Nanobody substitutions at the interface with Pullulanase C

The target is Pullulanase C protein from Gammaproteobacteria.

Target sequence: MKRLREQPQNILTYLSISPVLSGDKLLGYRLNPGKDASLFRQSGLQANDLAIALNGIDLRDQEQAQQALQNLADMTEITLTVEREGQRHDIAFALGDE

Starting nanobody (VHH), numbered sequentially along the chain: AVQLQASGGGFVQPGGSLRLSCAASGFIFNLYSMGWFRQAPGKEREFVSYINPLGDTTYYEDSVKGRFTISRDNSKNTVYLQMNSLRAEDTATYYCAADLTYSVEKFRAKADYWGQGTQVTVSS

The two are predicted to dock like this:
């Protein structure tokens, strides 16, 4: 999916992404299906999964998260670590081939 | 490329109102805190307002509290500043800004993304 790599905001067609905060502290990003639910149906994601890492990078550290999000356009695949009912799951996605 | 395009500035009489808009692209807008800064000629840039990604936490500089309202529409990748009861001292270039931080203190100190600004002039 070359368009997601060039315009990372296009992921919002497939995912609803919301930060979960305690005060000003980020606990993770809540994931739900976007307008196009195909990514959820084709992946191991479940509604209300809490994303806490991207390719092993802790998303709760805002400086590291900024760097990870800036590099997203150069990635052909990603692994999200989510918390679900107190347990962690690693879910891999292909973003597109060149 | 990241773009923050501010608009809605203009010339207005004291007591008037303006609504600024800032359209964003090139990043996942709803993950970012947004805010407004302003800079008058010969003065340092100053913080005006902040809104978190959910839109449920806002902060305002004391001089604008009760007169300005920040809001965002994540479906349109746009942040707004409604400015009411404008005064001559509100005359400035207004810049929208974005950062991944969720601390207003850190946002005030530095934001990663900046727009080119829109001019607001309040004069009789």
């Amino acid at each position: 999916m070359k368009r997601l790599r060039e315009q990372p905001q296009n992921i919002l067609t497939y995912l609803s992404i919301s930060p979960v905060l305690s005060g000003d502290k980020l606990l993770g990003y809540r994931l739900n299906p976007g307008k196009d639910a195909s990514l959820f149906r084709q992946s191991g994601l479940q509604a209300n999964d809490l994303a806490i890492a991207l390719n092993g990078i802790d998303l709760r550290d805002q400086e590291q998260a900024q760097q990870a999000l800036q590099n997203l356009a150069d990635m052909t695949e990603i692994t999200l670590t989510v918390e679900r009912e107190g347990q962690r799951h690693d879910i891999a996605f292909a973003l597109g081939d060149e | 490329a990241v773009q923050l395009q501010a608009s809605g500035g203009g010339f207005v009489q004291p007591g008037g109102s303006l609504r600024l808009s800032c359209a964003a692209s090139g990043f996942i807008f709803n993950l970012y805190s947004m805010g407004w800064f302003r800079q008058a000629p010969g003065k340092e840039r100053e913080f005006v307002s902040y809104i978190n990604p959910l839109g449920d936490t806002t902060y305002y500089e004391d001089s604008v509290k009760g007169r300005f309202t920040i809001s965002r529409d994540n479906s349109k990748n746009t942040v707004y500043l409604q400015m009411n009861s404008l005064r001559a001292e509100d005359t400035a270039t207004y810049y929208c800004a974005a950062d991944l931080t969720y601390s207003v203190e850190k946002f005030r100190a530095k934001a990663d993304y900046w727009g080119q600004g829109t001019q607001v002039t309040v004069s009789s």

Every structure and effect described here is a computational prediction, not a measurement.

The first variant puts arginine in place of Gly26 and isoleucine in place of Leu31, both in the binder's CDR1. The pair is predicted to be tolerated. Arg26 only brushes the target, and Ile31 lies against target Ile17 and Tyr29 as leucine does. Binder Tyr32 loses its contacts with target Gln66 at no evident net cost. The starting design remains the parent sequence, the best so far and the base for further substitutions.

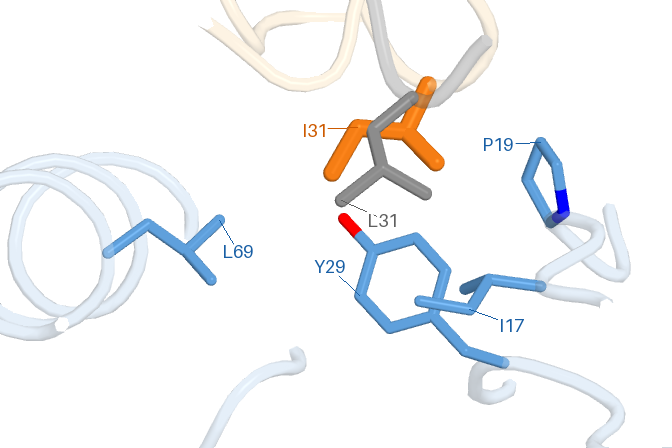
Isoleucine (orange) in place of Leu31 (gray), with target Ile17, Pro19, Tyr29 and Leu69 in blue. The close-ups each come from a single predicted structure, whose polar contacts are dashed; a bond that most other predictions lack is treated as absent in the text.

With glycine in place of Tyr32 in CDR1 and lysine in place of Leu54 in CDR2, the predicted effect is negative. Glycine cannot supply the side-chain hydrogen bond to target Gln66, and lysine gives up leucine's nonpolar contact with target Pro19. Binder Ile28 and Asn30 also lose packing against the target helix carrying Ile11 and Leu12, which suggests a wider loosening of CDR1.

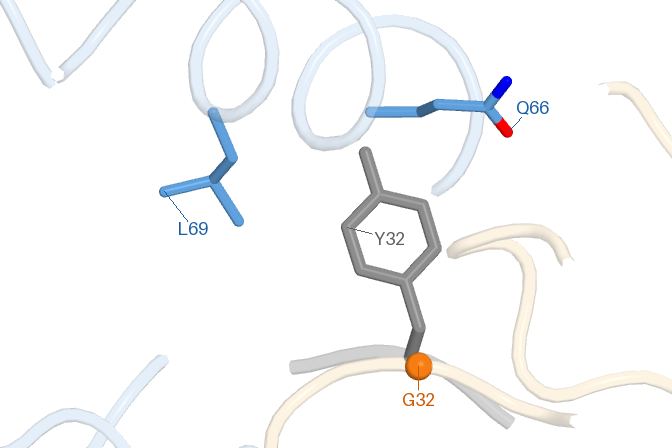
Glycine in place of Tyr32, with target Gln66 and Leu69.

Tryptophan in place of Asn30 in CDR1 comes with phenylalanine in place of Tyr102 and glycine in place of Ser103 in CDR3. The set is predicted to be severely damaging. No reliable bound arrangement emerges, so only the old contacts offer clues. The new side chains put at risk two hydrogen bonds, from Asn30 to the backbone of target Ile17 and from Tyr102 to target Tyr29, along with Ser103's contact with target Asp24.

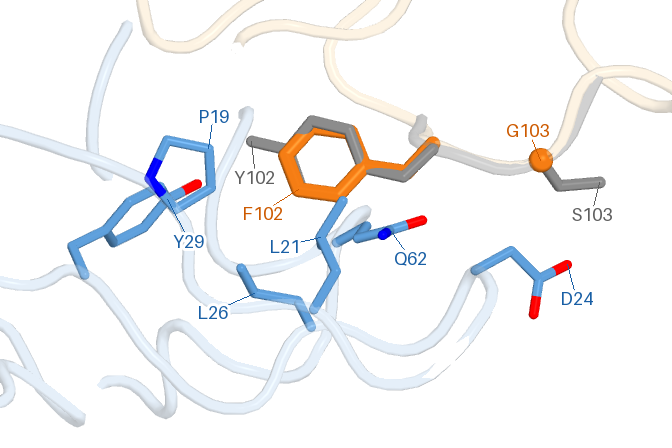
Phenylalanine in place of Tyr102 and glycine in place of Ser103, laid onto the parent's pose beside target Leu21, Asp24, Leu26 and Tyr29.

Another variant spans all three loops, with serine in place of Tyr32, aspartate in place of Asn52 and phenylalanine in place of Tyr102. The predicted effect is strongly negative, and the binder cannot be placed with confidence. Aspartate brings a charge to a position that grazes the nonpolar target Leu21. The missing Tyr102 hydroxyl, shared with the previous variant, is a plausible cause, though neither variant isolates it.

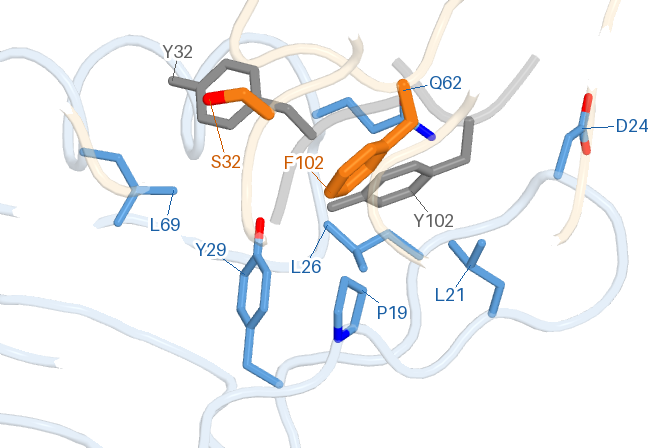
Phenylalanine in place of Tyr102 and serine in place of Tyr32, with target residues including Leu21, Tyr29 and Leu69.

Leucine in place of Phe27 in CDR1 and glutamate in place of Ser103 in CDR3 are predicted to be tolerated. Residue 27 only skims the target in either form. Glu103 keeps the contact with target Asp24 despite bringing two negative charges together, so this position seems permissive. The contacts between binder Tyr32 and target Gln66 again disappear, and the parent sequence stays unchanged.

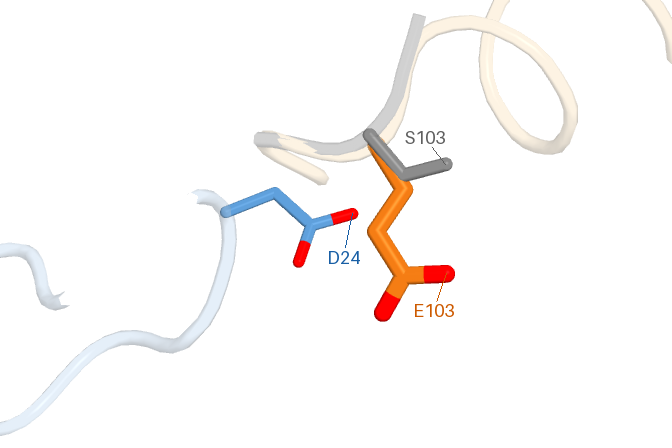
Glutamate in place of Ser103, beside target Asp24.

Within CDR1, phenylalanine in place of Leu31 and histidine in place of Tyr32 have a strongly negative predicted effect. The modelled complex is too uncertain to read. In the parent, Leu31 fits against target Ile17 and Tyr29, where a rigid ring may be too large, and the shorter histidine may not reach target Gln66 as tyrosine does.

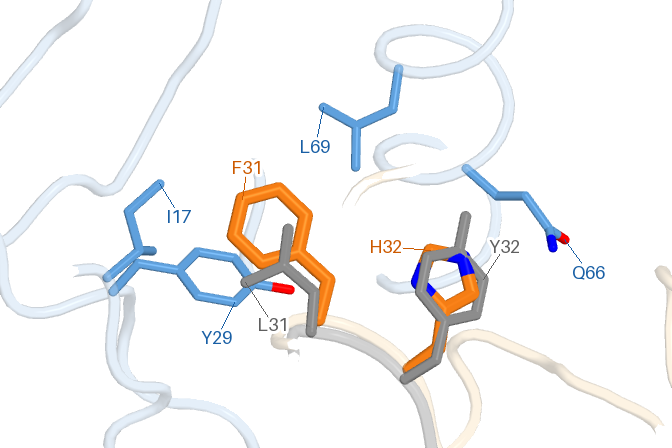
Phenylalanine in place of Leu31 and histidine in place of Tyr32, with target Ile17, Tyr29, Gln66 and Leu69.

Within CDR3, serine in place of Asp99 and serine in place of Thr101 are predicted to be advantageous. The contacts do not readily explain this: residue 99 has no lasting target contact in either form, and Ser101 gives up threonine's hydrogen bond to target Gln62. Elsewhere, the backbone of binder Gly26 gains a hydrogen bond to target Gln9, while some packing on target Leu12 and Pro19 is lost. Both serines enter the parent sequence.

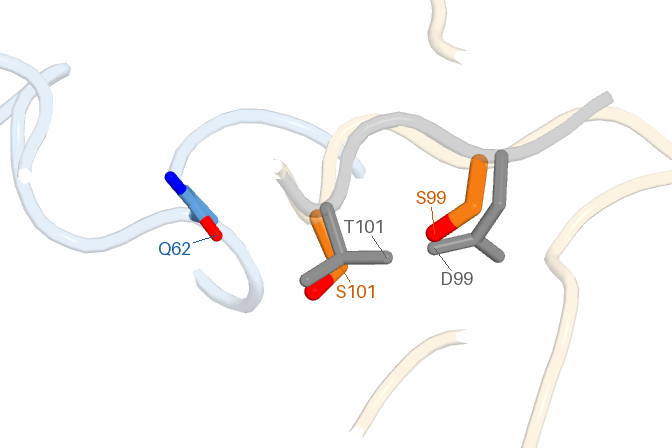
Serines in place of Thr101 and Asp99, with target Gln62.

On this new parent, tyrosine in place of Asn30 in CDR1 and isoleucine in place of Leu100 in CDR3 are predicted to be highly damaging. There is no dependable model of the complex. Leu100 normally rests on Ala65, Gln66 and Leu69 of a target helix, and isoleucine, which branches closer to the backbone, may fit there poorly. A bulky ring at position 30, near target Leu12, could equally be responsible.

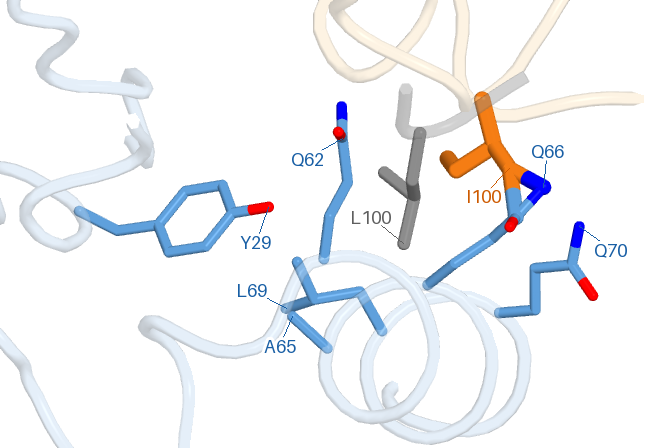
Isoleucine in place of Leu100, with target residues including Ala65, Gln66 and Leu69.

For phenylalanine in place of Leu31 in CDR1 together with leucine in place of Tyr113 in CDR3, the predicted effect is strongly negative. The binder again finds no convincing position. Leucine cannot reproduce Tyr113's hydrogen bond to target Gln66. Phe31 has now appeared twice with this outcome, consistent with limited room beside target Ile17 and Tyr29, although each time another substitution accompanies it.

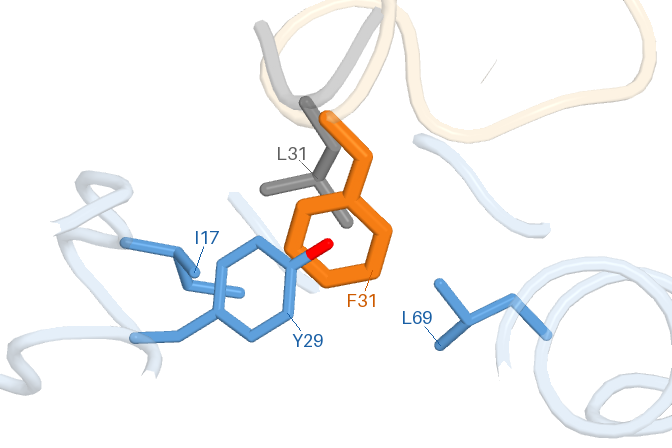
Phenylalanine in place of Leu31, with target Ile17, Tyr29 and Leu69.

The next variant has proline in place of Asn30 and isoleucine in place of Leu31, and its predicted effect is positive. Pro30 settles against target Leu12, which the parent's asparagine only grazes, while Ile31 keeps the contacts with target Ile17 and Tyr29. Proline offers a compact nonpolar surface and may also stiffen CDR1. The earlier neutral result with Ile31 points toward proline without proving its role. Both substitutions are carried forward.

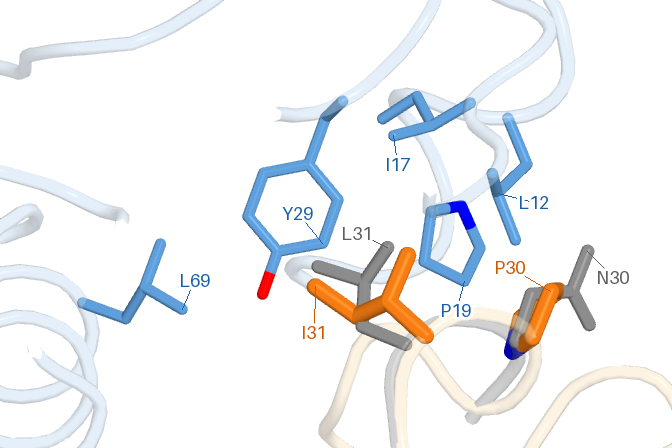
Proline in place of Asn30 and isoleucine in place of Leu31, with target Leu12, Ile17, Pro19 and Tyr29.

Leucine in place of Ile31 and phenylalanine in place of Tyr32, combined with lysine in place of Asp112 in CDR3, are predicted to be very damaging. Residues 31 and 112 keep their packing partners, but target Gln66 loses hydrogen bonds from both binder residue 32 and binder Tyr113. Since earlier variants tolerate losing the Tyr32 bond, the double loss or the charge reversal at 112 may matter more.

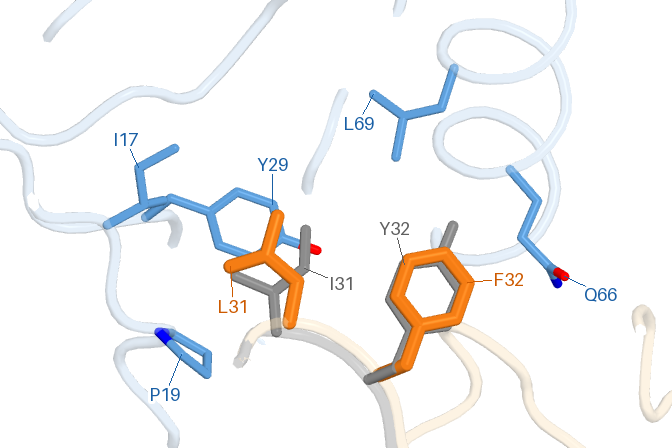
Leucine in place of Ile31 and phenylalanine in place of Tyr32, with target Ile17, Tyr29, Gln66 and Leu69.

When CDR3 takes phenylalanine in place of Leu100 and methionine in place of Tyr102, the predicted effect is negative. Phe100 covers the same stretch of target helix and also reaches its Gln62. Met102 still meets target Leu21 but loses the packing on target Leu26 and the hydrogen bond to target Tyr29. Binder Tyr32 also lets go of target Gln66. The broader contact at position 100 apparently does not offset these losses.

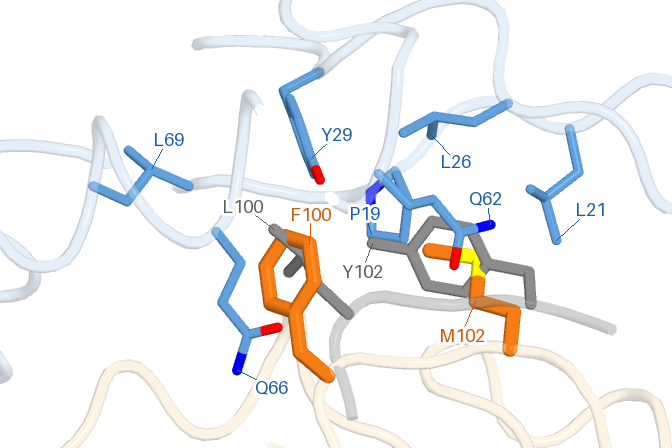
Methionine in place of Tyr102 and phenylalanine in place of Leu100, with target residues including Leu21, Leu26, Tyr29 and Gln62.

Threonine in place of Ile31 and arginine in place of Asp112 are predicted to be severely damaging. Thr31 still meets target Ile17 and Tyr29, but its hydroxyl may suit that largely nonpolar patch poorly. Arg112 trades packing on target Gln66 for a hydrogen bond to target Gln70. Binder Tyr32 loses target Gln66 and binder Leu100 loses target Ala65, suggesting a poorer fit along the helix.

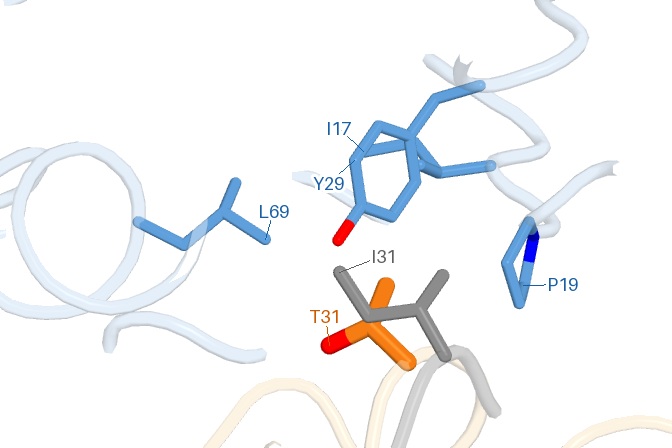
Threonine in place of Ile31, with target Ile17, Pro19, Tyr29 and Leu69.

A variant with glutamate in place of Pro30, valine in place of Leu54 and lysine in place of Asp112 has a strongly negative predicted effect. Glu30 keeps the contact with target Leu12 and adds a hydrogen bond to the backbone of target Ile17, but the shorter Val54 no longer holds target Pro19. As in the other Lys112 variant, binder residues 32 and 113 both lose their hydrogen bonds to target Gln66, hinting that a positive charge here disturbs that cluster.

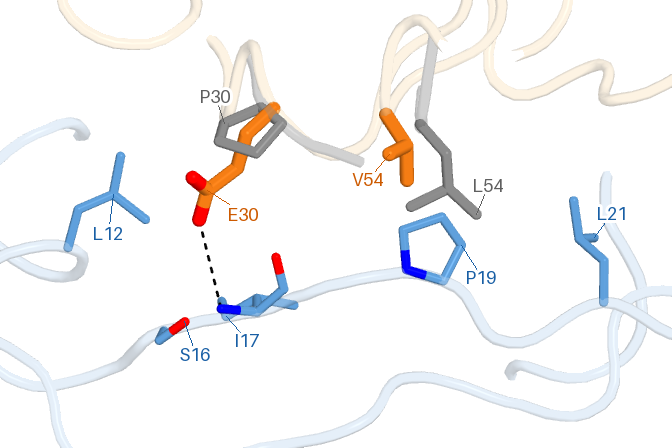
Glutamate in place of Pro30 and valine in place of Leu54, with target Leu12, Ile17, Pro19 and Leu21.

Proline in place of Val104 and serine in place of Lys106, both in CDR3, are predicted to be tolerated. Neither position makes a persistent target contact before or after, which fits the neutral outcome. Binder Leu100 picks up a contact with target Gln62, but the substitutions are not carried forward.

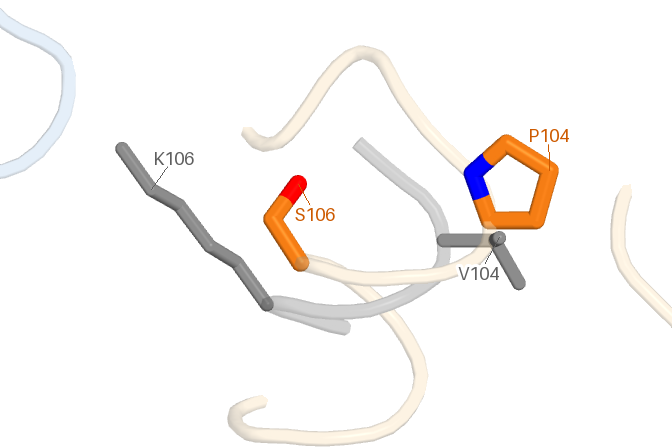
Proline in place of Val104 and serine in place of Lys106, with no target residue close enough to show.

Tyrosine in place of Pro53 in CDR2 and asparagine in place of Leu100 in CDR3 are predicted to be damaging. Tyr53 stays against target Pro19. Asn100 forms hydrogen bonds with target Gln62 but gives up target Ala65 and Leu69, and binder Tyr102 loses its bond to target Tyr29. The new polar contacts seem a poor exchange for nonpolar cover of the helix and that bond.

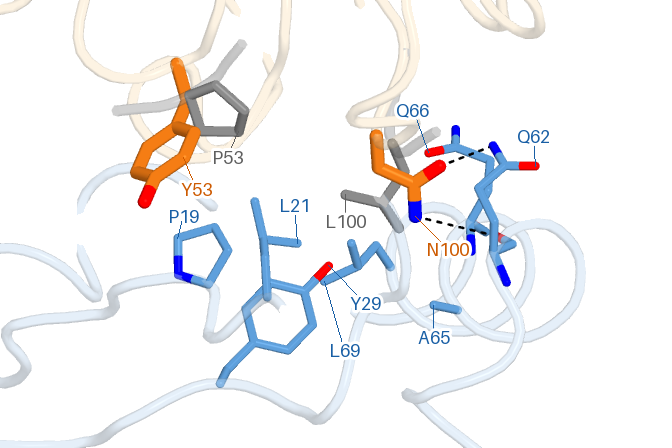
Asparagine in place of Leu100 and tyrosine in place of Pro53, with target residues including Pro19, Gln62, Ala65 and Leu69.

Alanine in place of Gly55 and serine in place of Asp56 in CDR2 accompany proline in place of Val104 in CDR3. The predicted effect is positive, and all three join the parent sequence. Direct contacts do not account for it, since residues 55 and 56 have no stable target partner and Pro104 only brushes target Asp24. Altered loop flexibility or the removal of a negative charge might contribute.

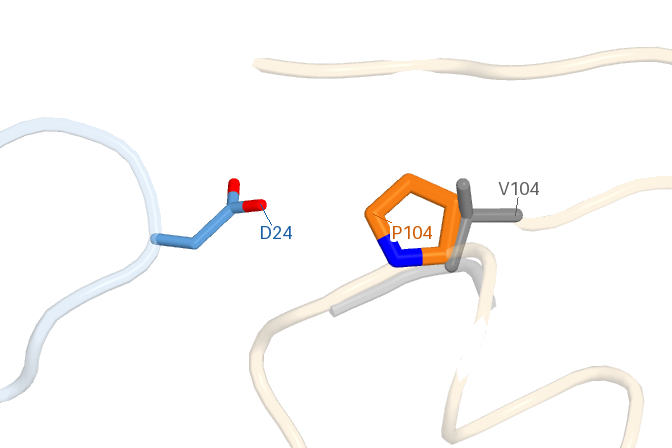
Proline in place of Val104, near target Asp24.

With tyrosine in place of Leu54 in CDR2 and tyrosine in place of Asp112 in CDR3, the predicted effect is negative. Tyr54 spreads over target Ser18, Pro19 and Leu21 and forms a hydrogen bond to that proline's backbone, while Tyr112 stays against target Gln66. The interface gains contacts, so they leave the decline unexplained.

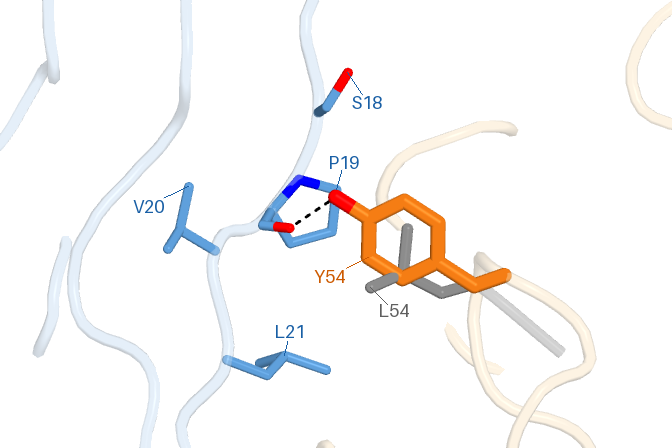
Tyrosine in place of Leu54, with target Ser18, Pro19, Val20 and Leu21.

Tryptophan in place of Leu54 and tyrosine in place of Ser103 are predicted to be damaging. Trp54 reaches target Leu21 as well as Pro19, and Tyr103 forms hydrogen bonds with the target backbone from Gly23 to Lys25. The only contact lost is between binder Tyr102 and target Gln62, which is no clear explanation. Once again, larger aromatic side chains add contacts without improving the prediction.

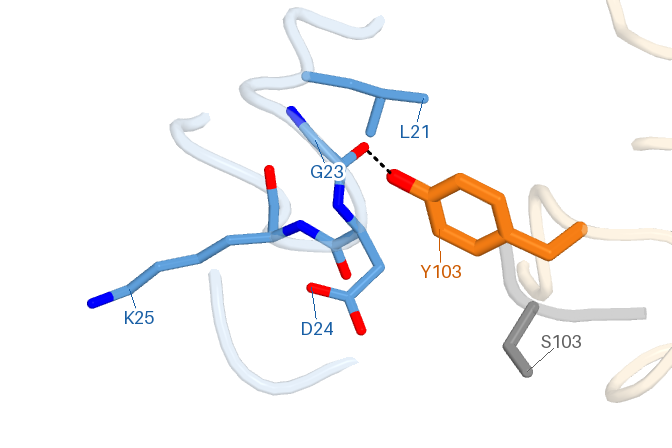
Tyrosine in place of Ser103, with target Leu21, Gly23, Asp24 and Lys25.

The best design overall carries Pro30, Ile31, Ala55, Ser56, Ser99, Ser101 and Pro104. Their combined predicted effect relative to the start is strongly positive, and the interface is modelled with confidence.

Final sequence: AVQLQASGGGFVQPGGSLRLSCAASGFIFPIYSMGWFRQAPGKEREFVSYINPLASTTYYEDSVKGRFTISRDNSKNTVYLQMNSLRAEDTATYYCAASLSYSPEKFRAKADYWGQGTQVTVSS

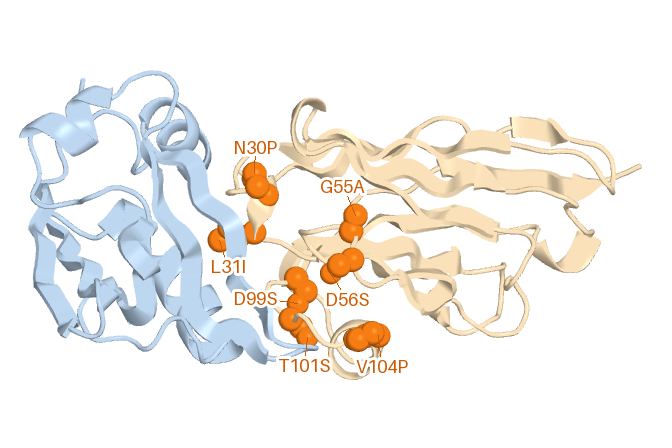
The final complex, with the target in pale blue, the binder in pale orange and the side chains that differ from the start as orange spheres.

The predictions favor a binder that covers this target's nonpolar patches with modestly sized aliphatic side chains. Binder Ile28 and Pro30 lie on target Leu12, Ile31 on target Ile17 and Tyr29, Pro53 and Leu54 on target Pro19, and Leu100 on the target helix around Ala65. Tyrosine is favored where a hydroxyl has a partner: binder Tyr102 bonds to target Tyr29 while resting on target Leu21 and Leu26, and binder Tyr32 and Tyr113 bond to target Gln66, with binder Asp112 alongside. Small residues at binder positions 55, 56, 99 and 101, and proline at 104, belong to advantageous combinations despite making little direct contact.

Because substitutions always come in groups, the cautions for single binder positions are inferences. The predictions disfavor variants with aromatic rings at 30, 31 or 54, a polar residue at 31, a positive charge at 112, or any of the tested replacements for Tyr32, Leu54, Leu100 and Tyr102. They favor preserving the existing packing and tyrosine hydrogen bonds over adding bulk to gain contacts.